# A minibinder for a DUF3127 protein

A phenylalanine on one of the target's strands lies at the heart of this site, where side chains from two binder helices meet. The target is a DUF3127 domain-containing protein from Chryseobacterium sp., and the binder has 68 residues.

Target sequence: MEIYGTIIRRTEVEQKTENFRVQKFILDASYRDNTSGQMYENTLEFQVSGNSIEKLAAISDNSRVKVFFSPQGKEVEKKDGSGKFIAQNLNAWKFELLIQNQNGTQQSTGNNQSTTGSVYQK

Starting binder: SEFEDEEDYRERRQNALVMLNDIRKILQKGSAESLAEVKKLLKEFRLIFGDMFAEELAEVERELRRAQ

Co-folded model of the target and the binder:
Amino acid sequence: MEIYGTIIRRTEVEQKTENFRVQKFILDASYRDNTSGQMYENTLEFQVSGNSIEKLAAISDNSRVKVFFSPQGKEVEKKDGSGKFIAQNLNAWKFELLIQNQNGTQQSTGNNQSTTGSVYQK
Amino acid sequence: SEFEDEEDYRERRQNALVMLNDIRKILQKGSAESLAEVKKLLKEFRLIFGDMFAEELAEVERELRRAQ
């Protein structure tokens, strides 16, 4: 399955076994309804595991991405007999970084003053 | 297509085998604590990989049954 969104934060890496790790990240998949103009919030928690952690590590926070994932879930009886719950994960295994920064609005809106060097005149 | 899917499949399979190999190492310790940890990790494996690597998982499950 695939979904578009922005990676807004991530957890620390957790060691599950000697050579196998997991990590979680939060995807902001919110969108605006074109008909009403209403913002529709959609904040999702995903898990990466093993070598997919390096794939996530190559992507900075606030990046817009396409996430490839598999939802996995199972109904589990509680050990105390009090009922059942759903154990589930959104398991991400591939990312595509969306190219968006061609806008030139990175106009260095705060940066260039130090480089103009009018104070640094040779 | 199937070639792109096959590359992705091989990467995901290698990822699963790393976890299963570690589970086998824990299983070889043979203690009751190790067996309980293996059972927990096999449940977590299914929540990560689903049915995708069922043959590989089934081998480890048979090993667990023999150790009990």
């Amino acid at each position: 399955m695939e979904i578009y969104g922005t990676i807004i934060r991530r957890t620390e890496v957790e060691q599950k076994t000697e050579n196998f790790r997991v990590q979680k990240f939060i995807l902001d998949a919110s969108y605006r309804d074109n008909t009403s103009g209403q913002m529709y919030e959609n904040t999702l928690e995903f898990q990466v595991s093993g070598n997919s952690i390096e794939k996530l590590a190559a992507i900075s926070d606030n990046s817009r991405v396409k996430v490839f994932f598999s939802p996995q879930g199972k109904e589990v009886e509680k050990k105390d007999g009090s009922g059942k719950f759903i154990a589930q994960n959104l398991n991400a295994w591939k990312f595509e970084l969306l190219i968006q920064n061609q806008n030139g609005t990175q106009q260095s809106t705060g940066n260039n003053q130090s480089t103009t060097g009018s104070v640094y005149q040779k | 297509s199937e070639f792109e899917d096959e590359e992705d499949y091989r990467e995901r399979r290698q990822n699963a085998l790393v976890m299963l190999n570690d589970i086998r190492k824990i299983l070889q310790k043979g203690s009751a604590e190790s067996l309980a940890e293996v059972k927990k990790l096999l449940k977590e494996f299914r929540l990560i990989f689903g049915d995708m690597f069922a043959e590989e998982l089934a081998e480890v499950e048979r090993e667990l049954r023999r150790a009990q």

Every structure and every effect on binding here is a computer prediction, not a measurement. Each variant is compared with the template, the best design up to that point. Residues belong to the binder unless marked as the target's.

That central phenylalanine is target Phe20, initially met by the binder's Met19, Ile48 and Phe49. The first helix also runs along the target's loops, while the second reaches across its strands.

## The first helix near target Phe20

Q: What does Val18Leu do to the starting design?

A: It is predicted to bind far worse. Val18 rests against target Asn19, which leucine only grazes. Hydrogen bonds also disappear between Asn15 and the target Ser49 backbone, and between the Leu47 backbone and target Asn89. The longer side chain may disturb how the binder sits, so the template keeps valine.

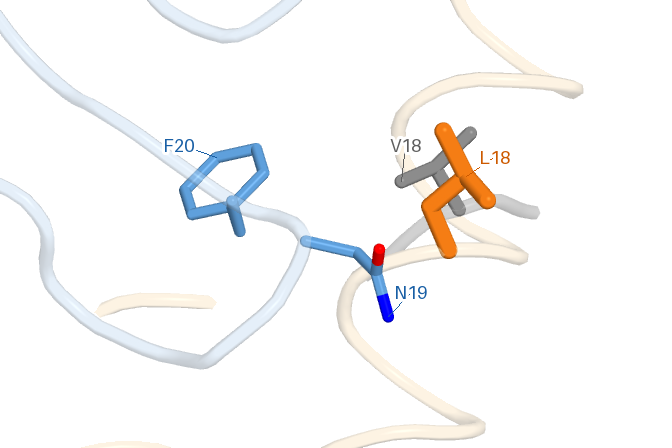
Val18Leu beside target Asn19 and Phe20, with the old side chain gray, the new one orange and target residues blue. Each close-up shows one of several predicted models, with close polar atoms joined by dashes; the discussion ignores those that don't recur across predictions.

Q: What about Met19Phe, one position along?

A: This variant is predicted to bind better and becomes the template. Methionine lies against target Phe20; phenylalanine keeps that contact and also reaches target Thr17. A broad, rigid ring probably covers this patch more fully than a flexible chain does.

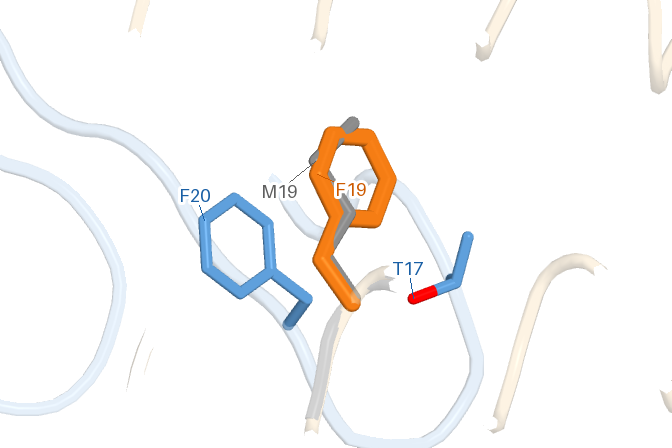
Met19Phe with target Thr17 and Phe20.

## Contacts along the two helices

Q: How do Glu11His, Asn15Lys and Phe49Gly fare together?

A: Predicted binding is far worse, with no reliable placement on the target. In the template, Glu11 forms a salt bridge with target Lys55, Asn15 hydrogen-bonds to target Ser49 and Asn51, and Phe49 touches target Phe20. The mutations remove an acid, put a positive charge in a polar contact and delete a ring. Any of these could matter.

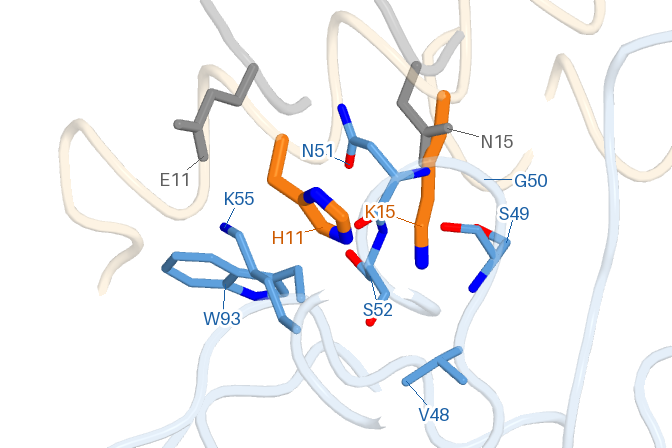
Asn15Lys and Glu11His laid onto the template's pose, near target Ser49, Gly50, Asn51 and Lys55.

Q: And the combination of Lys25Gln, Glu44Asp and Leu47Ser?

A: It too is predicted to bind far worse, and its position is uncertain. Lys25 normally pairs with target Glu18, Glu44 pairs with target Lys16, and Leu47 covers target Gly73 and Ala87. Losing a charge, shortening an acid and trading leucine for a small polar residue are all plausible costs.

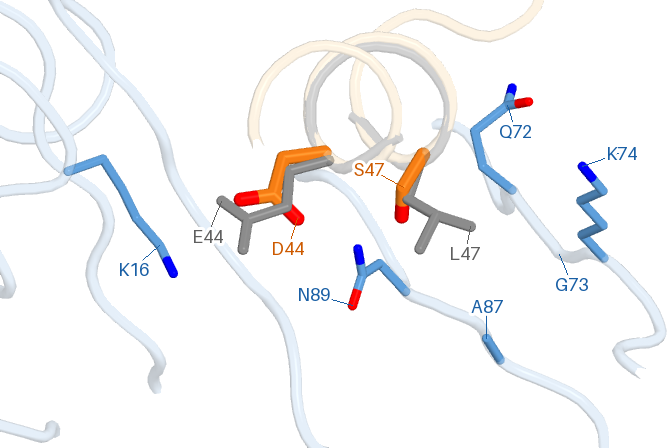
Leu47Ser and Glu44Asp laid onto the template's pose, near target Lys16, Gly73, Ala87 and Asn89.

Q: What happens with Glu44Asp alone?

A: Even alone, it is predicted to bind far worse. Aspartate keeps the salt bridge to target Lys16 but no longer lies along that residue. Farther away, Asp8 loses its bridge to target Lys94, and Arg46 approaches the like charge of target Lys74. The shorter acid may pull the binder out of position, though the local change hardly explains so large an effect.

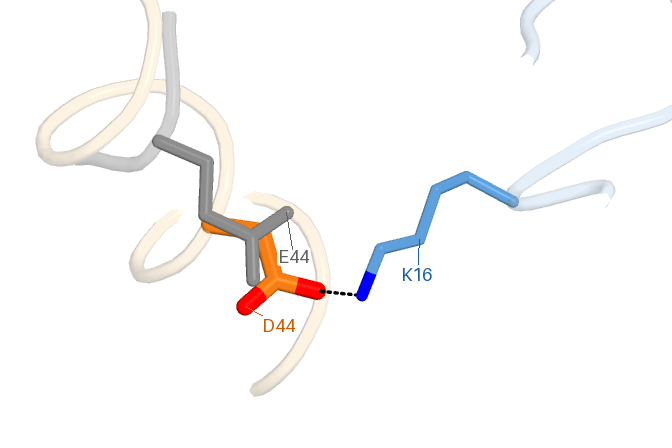
Glu44Asp with target Lys16.

Q: Where do Phe19Glu, Lys25Glu and Arg46His lead?

A: They lead to far worse predicted binding. Glu19 still touches target Phe20 but loses target Thr17, while reversing the charge at 25 ends the bridge to target Glu18. His46 gains contact with target Lys74, but Asn15 loses its hydrogen bonds to target Ser49. Placing acids beside an aromatic ring and another acid probably hurts, though neither is tested alone.

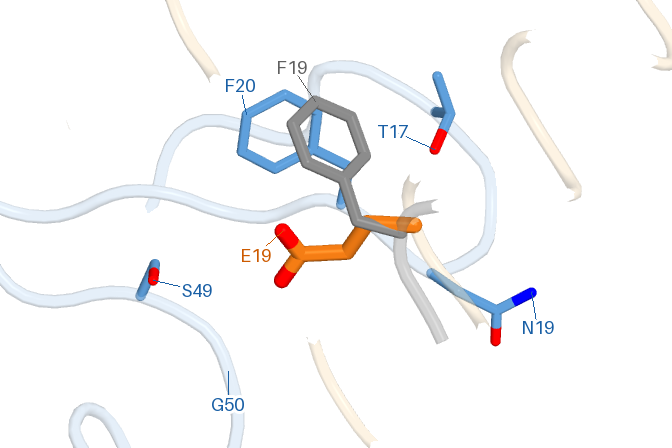
Phe19Glu with target Thr17, Asn19 and Phe20.

Q: What follows from Val18Thr, Ile26Met and Leu47Ile?

A: The variant is predicted to bind far worse. Thr18 preserves the contact with target Asn19, while Met26 loses a faint one with target Thr17. Ile47 moves off target Gly73 and Ala87 and leans on target Asn89, giving up the backbone hydrogen bond to it. The whole binder shifts, perhaps because isoleucine branches closer to the backbone than leucine.

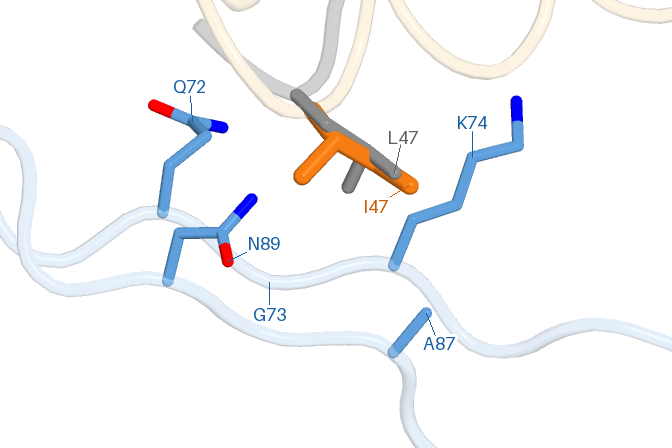
Leu47Ile with target Gly73, Ala87 and Asn89.

## Around the target's Ser49 to Asn51 segment

Q: How does the template respond to Asn15Gln?

A: The prediction is far worse binding. Asparagine hydrogen-bonds to the backbone of target Ser49 and Asn51 and to the side chain of that serine. Glutamine loses these bonds and retains only contact with target Gly50. It carries the same amide, but an extra carbon apparently puts that group out of register.

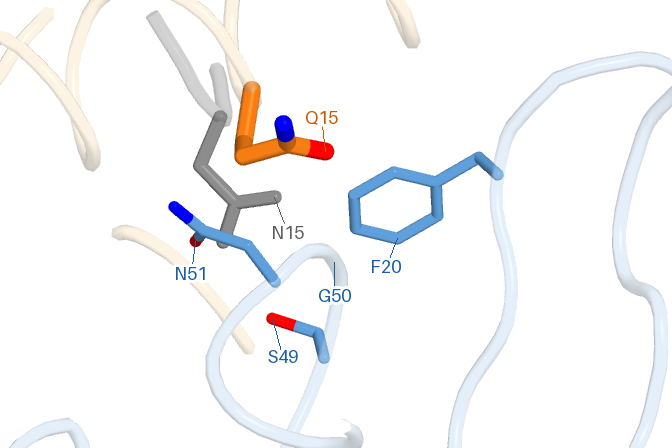
Asn15Gln with target Ser49, Gly50 and Asn51.

Q: What if Val18Leu is combined with Asp22Thr and Phe49Leu?

A: This set is predicted to bind far worse, with no dependable bound arrangement. Asp22 ordinarily hydrogen-bonds to target Thr17 and Asn19 and to the backbone of target Glu18 and Asn19, a network threonine is unlikely to reproduce. Leu49 also removes a ring from beside target Phe20. Since Val18Leu is costly by itself, the other mutations cannot be judged.

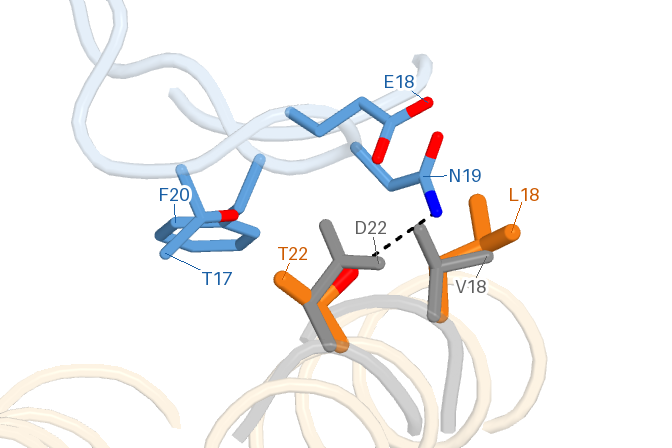
Asp22Thr and Val18Leu with target Thr17, Glu18, Asn19 and Phe20.

Q: How do Glu4Trp, Asp8Val and Asn15Ala compare with the template?

A: They are predicted to bind worse. Positions 4 and 8 lose their salt bridges to target Lys94; Trp4 finds no lasting partner, although Val8 still touches target Trp93. Ala15 cannot form asparagine's hydrogen bonds and only brushes target Phe20 and Gly50. The binder shifts and Asp5 takes over the lysine, which may soften the loss.

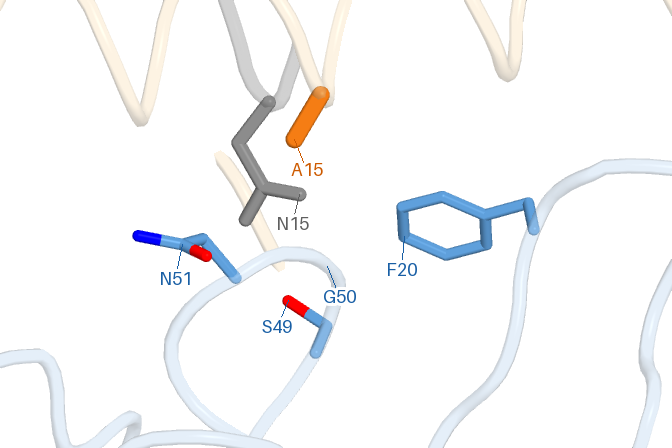
Asn15Ala with target Phe20, Ser49, Gly50 and Asn51.

Q: What is the effect of Glu2Gln, Asn15Asp and Lys43Phe?

A: Together they are predicted to bind better, and all three enter the template. Phe43 lies against target Lys74, Val76 and Ala87, where lysine makes no lasting contact. Asp15 stays against target Gly50 and Asn51 and keeps the bond to the latter's backbone, but lets go of target Ser49. Arg12 bonds to that serine instead, leaving target Ser70 and Trp93, and Phe3 now touches the tryptophan.

Position 2 remains away from the target. The new nonpolar contact at 43 is an attractive explanation, but no variant isolates it.

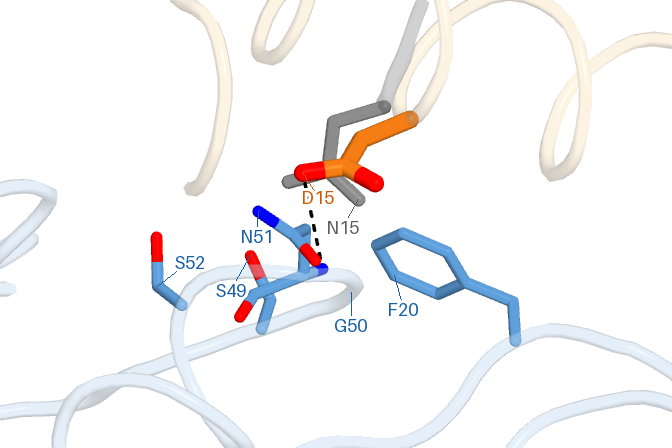
Asn15Asp with target Ser49, Gly50, Asn51 and Ser52.

Q: How does this template take Asp15Phe, Arg46Lys and Phe49Ala?

A: Binding is predicted to be worse. Phe15 still covers target Gly50 and Asn51 but loses the hydrogen bond. Lys46 sits against target Lys74, bringing positive charges together, and Ala49 no longer reaches target Phe20. Each change could contribute.

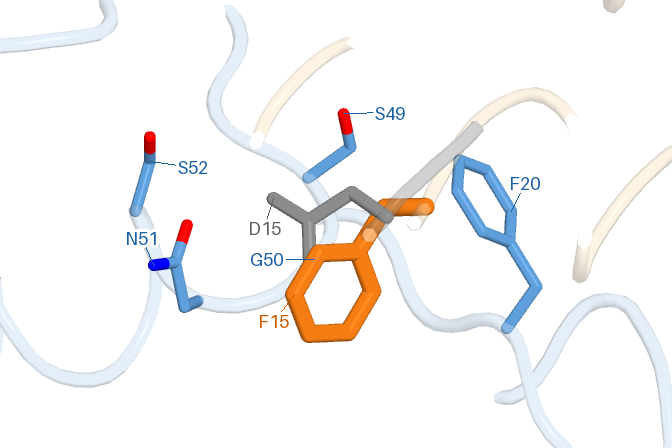
Asp15Phe with target Phe20, Ser49, Gly50 and Asn51.

Q: What comes of Asp15Ala, Phe19Tyr and Asp22Gly?

A: The result is far worse predicted binding, without a trustworthy model of the complex. The mutations remove the aspartates that bond to target Asn51 and to the target's Thr17 to Asn19 stretch, and add a hydroxyl to the ring beside target Phe20. Glycine may also weaken the helix. Their separate effects are unknown.

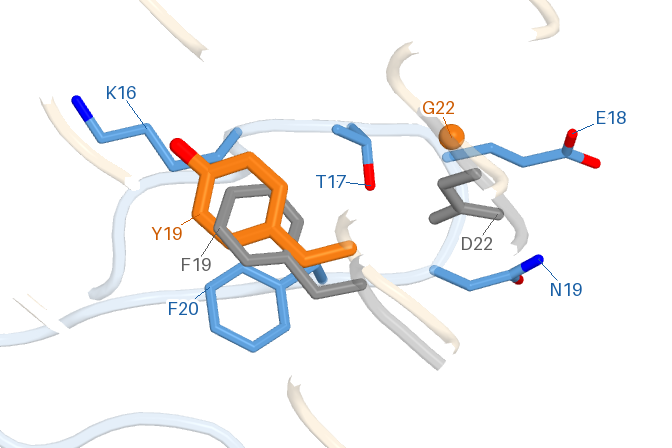
Asp22Gly and Phe19Tyr with target Thr17, Glu18, Asn19 and Phe20.

## The second helix against the target's strands

Q: What does Ile48Val change?

A: It is predicted to bind worse. Isoleucine presses against target Phe20, and its backbone hydrogen-bonds to target Asn91. Valine, a carbon shorter, loses the bond and only skims these residues and target Gln47, Ser49 and Asn89. It probably leaves the space underfilled.

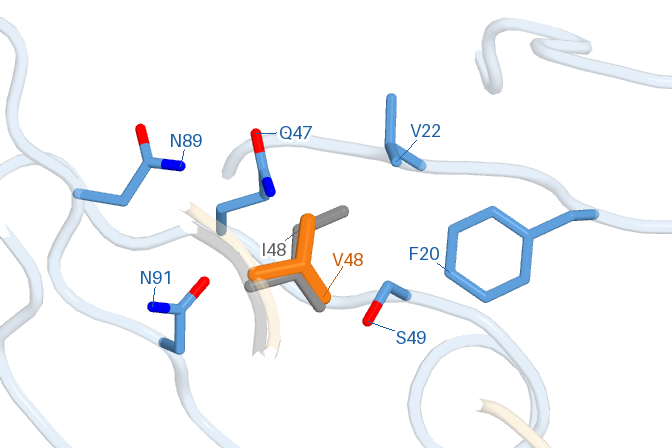
Ile48Val with target Phe20, Gln47, Ser49, Asn89 and Asn91.

Q: And Leu47Ala next door?

A: Here the prediction is far worse binding. Alanine keeps the backbone hydrogen bond to target Asn91, but loses the one to target Asn89 along with the contacts to target Gly73 and Ala87. Those small residues leave room for a larger partner, and filling it may also hold the binder's backbone in place.

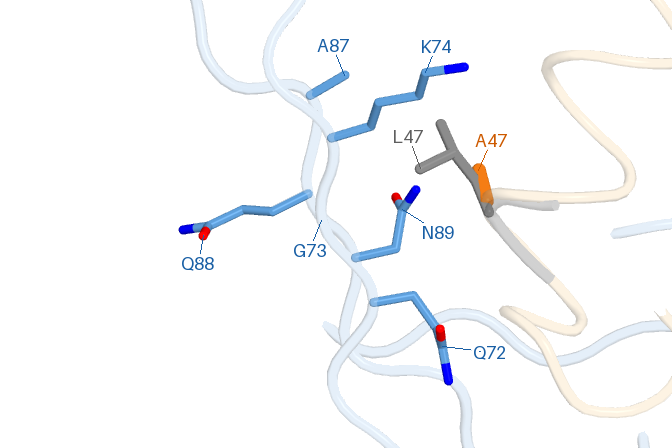
Leu47Ala with target Gly73, Ala87 and Asn89.

## The flanks of the interface

Q: How does Glu11Trp fare?

A: The variant is predicted to bind worse. Glutamate hydrogen-bonds to target Asn51 and pairs with target Lys55, whereas tryptophan merely grazes the asparagine. This polar edge seems to reward charge more than bulk.

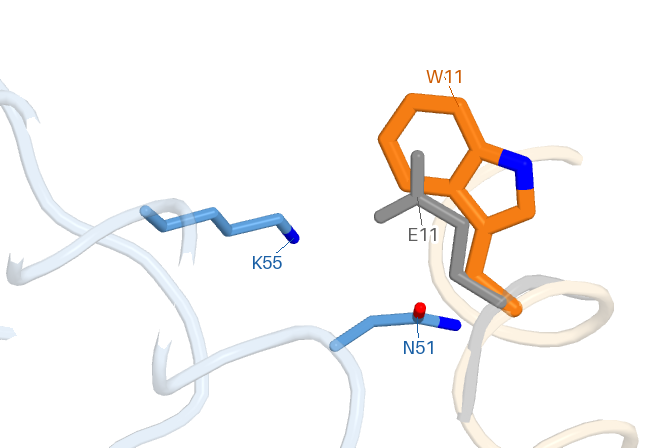
Glu11Trp with target Asn51 and Lys55.

Q: What do Phe3His, Asp15Asn and Leu47Phe do together?

A: They are predicted to bind far worse. His3 loses contact with target Trp93, while Asn15 regains a bond to the target Ser49 backbone. Phe47 covers target Gly73, Ala87, Gln88 and Asn89, but its backbone bonds to target Asn89 and Asn91 vanish. The bridge from Lys25 to target Glu18 goes too. The ring may be too bulky, although the accompanying mutations leave that uncertain.

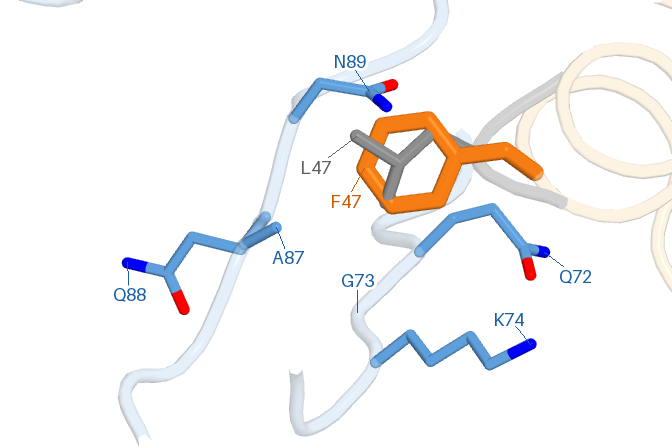
Leu47Phe with target Gly73, Ala87, Gln88 and Asn89.

## What this target wants from a binder

The best design carries Glu2Gln, Asn15Asp, Met19Phe and Lys43Phe. It is predicted to bind far better than the starting design, with a confidently modelled interface.

Final binder: SQFEDEEDYRERRQDALVFLNDIRKILQKGSAESLAEVKKLLFEFRLIFGDMFAEELAEVERELRRAQ

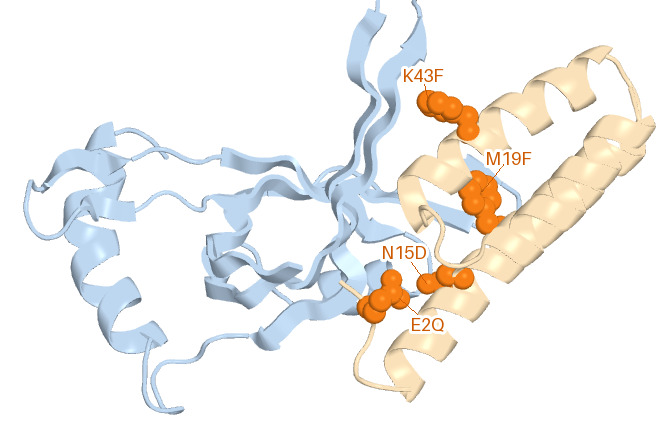
The final complex, with the target pale blue, the binder pale orange and side chains that differ from the start shown as orange spheres.

The predictions favor closely fitted nonpolar side chains at the center. Phe19, Ile48 and Phe49 gather around target Phe20, Leu47 covers target Gly73 and Ala87, and Phe43 extends that patch to target Val76. Single mutations support the choices at 19, 47 and 48; the evidence for 43 and 49 comes only from combinations.

Along the target's loops, the predictions favor compact residues: valine at 18, aspartate or asparagine at 15, and Asp22, which is changed only alongside other positions. Around the rim, the best design pairs Asp8 with target Lys94, Glu11 with target Lys55, Lys25 with target Glu18, and Glu44 with target Lys16.

The changes to avoid are trimming the side chains at 47 or 48, swapping the acid at 11 for a bulky ring, and assuming that similar residues are interchangeable. Glutamine at 15, leucine at 18 and aspartate at 44 each differ from the original by a single carbon, and each is predicted to bind far worse.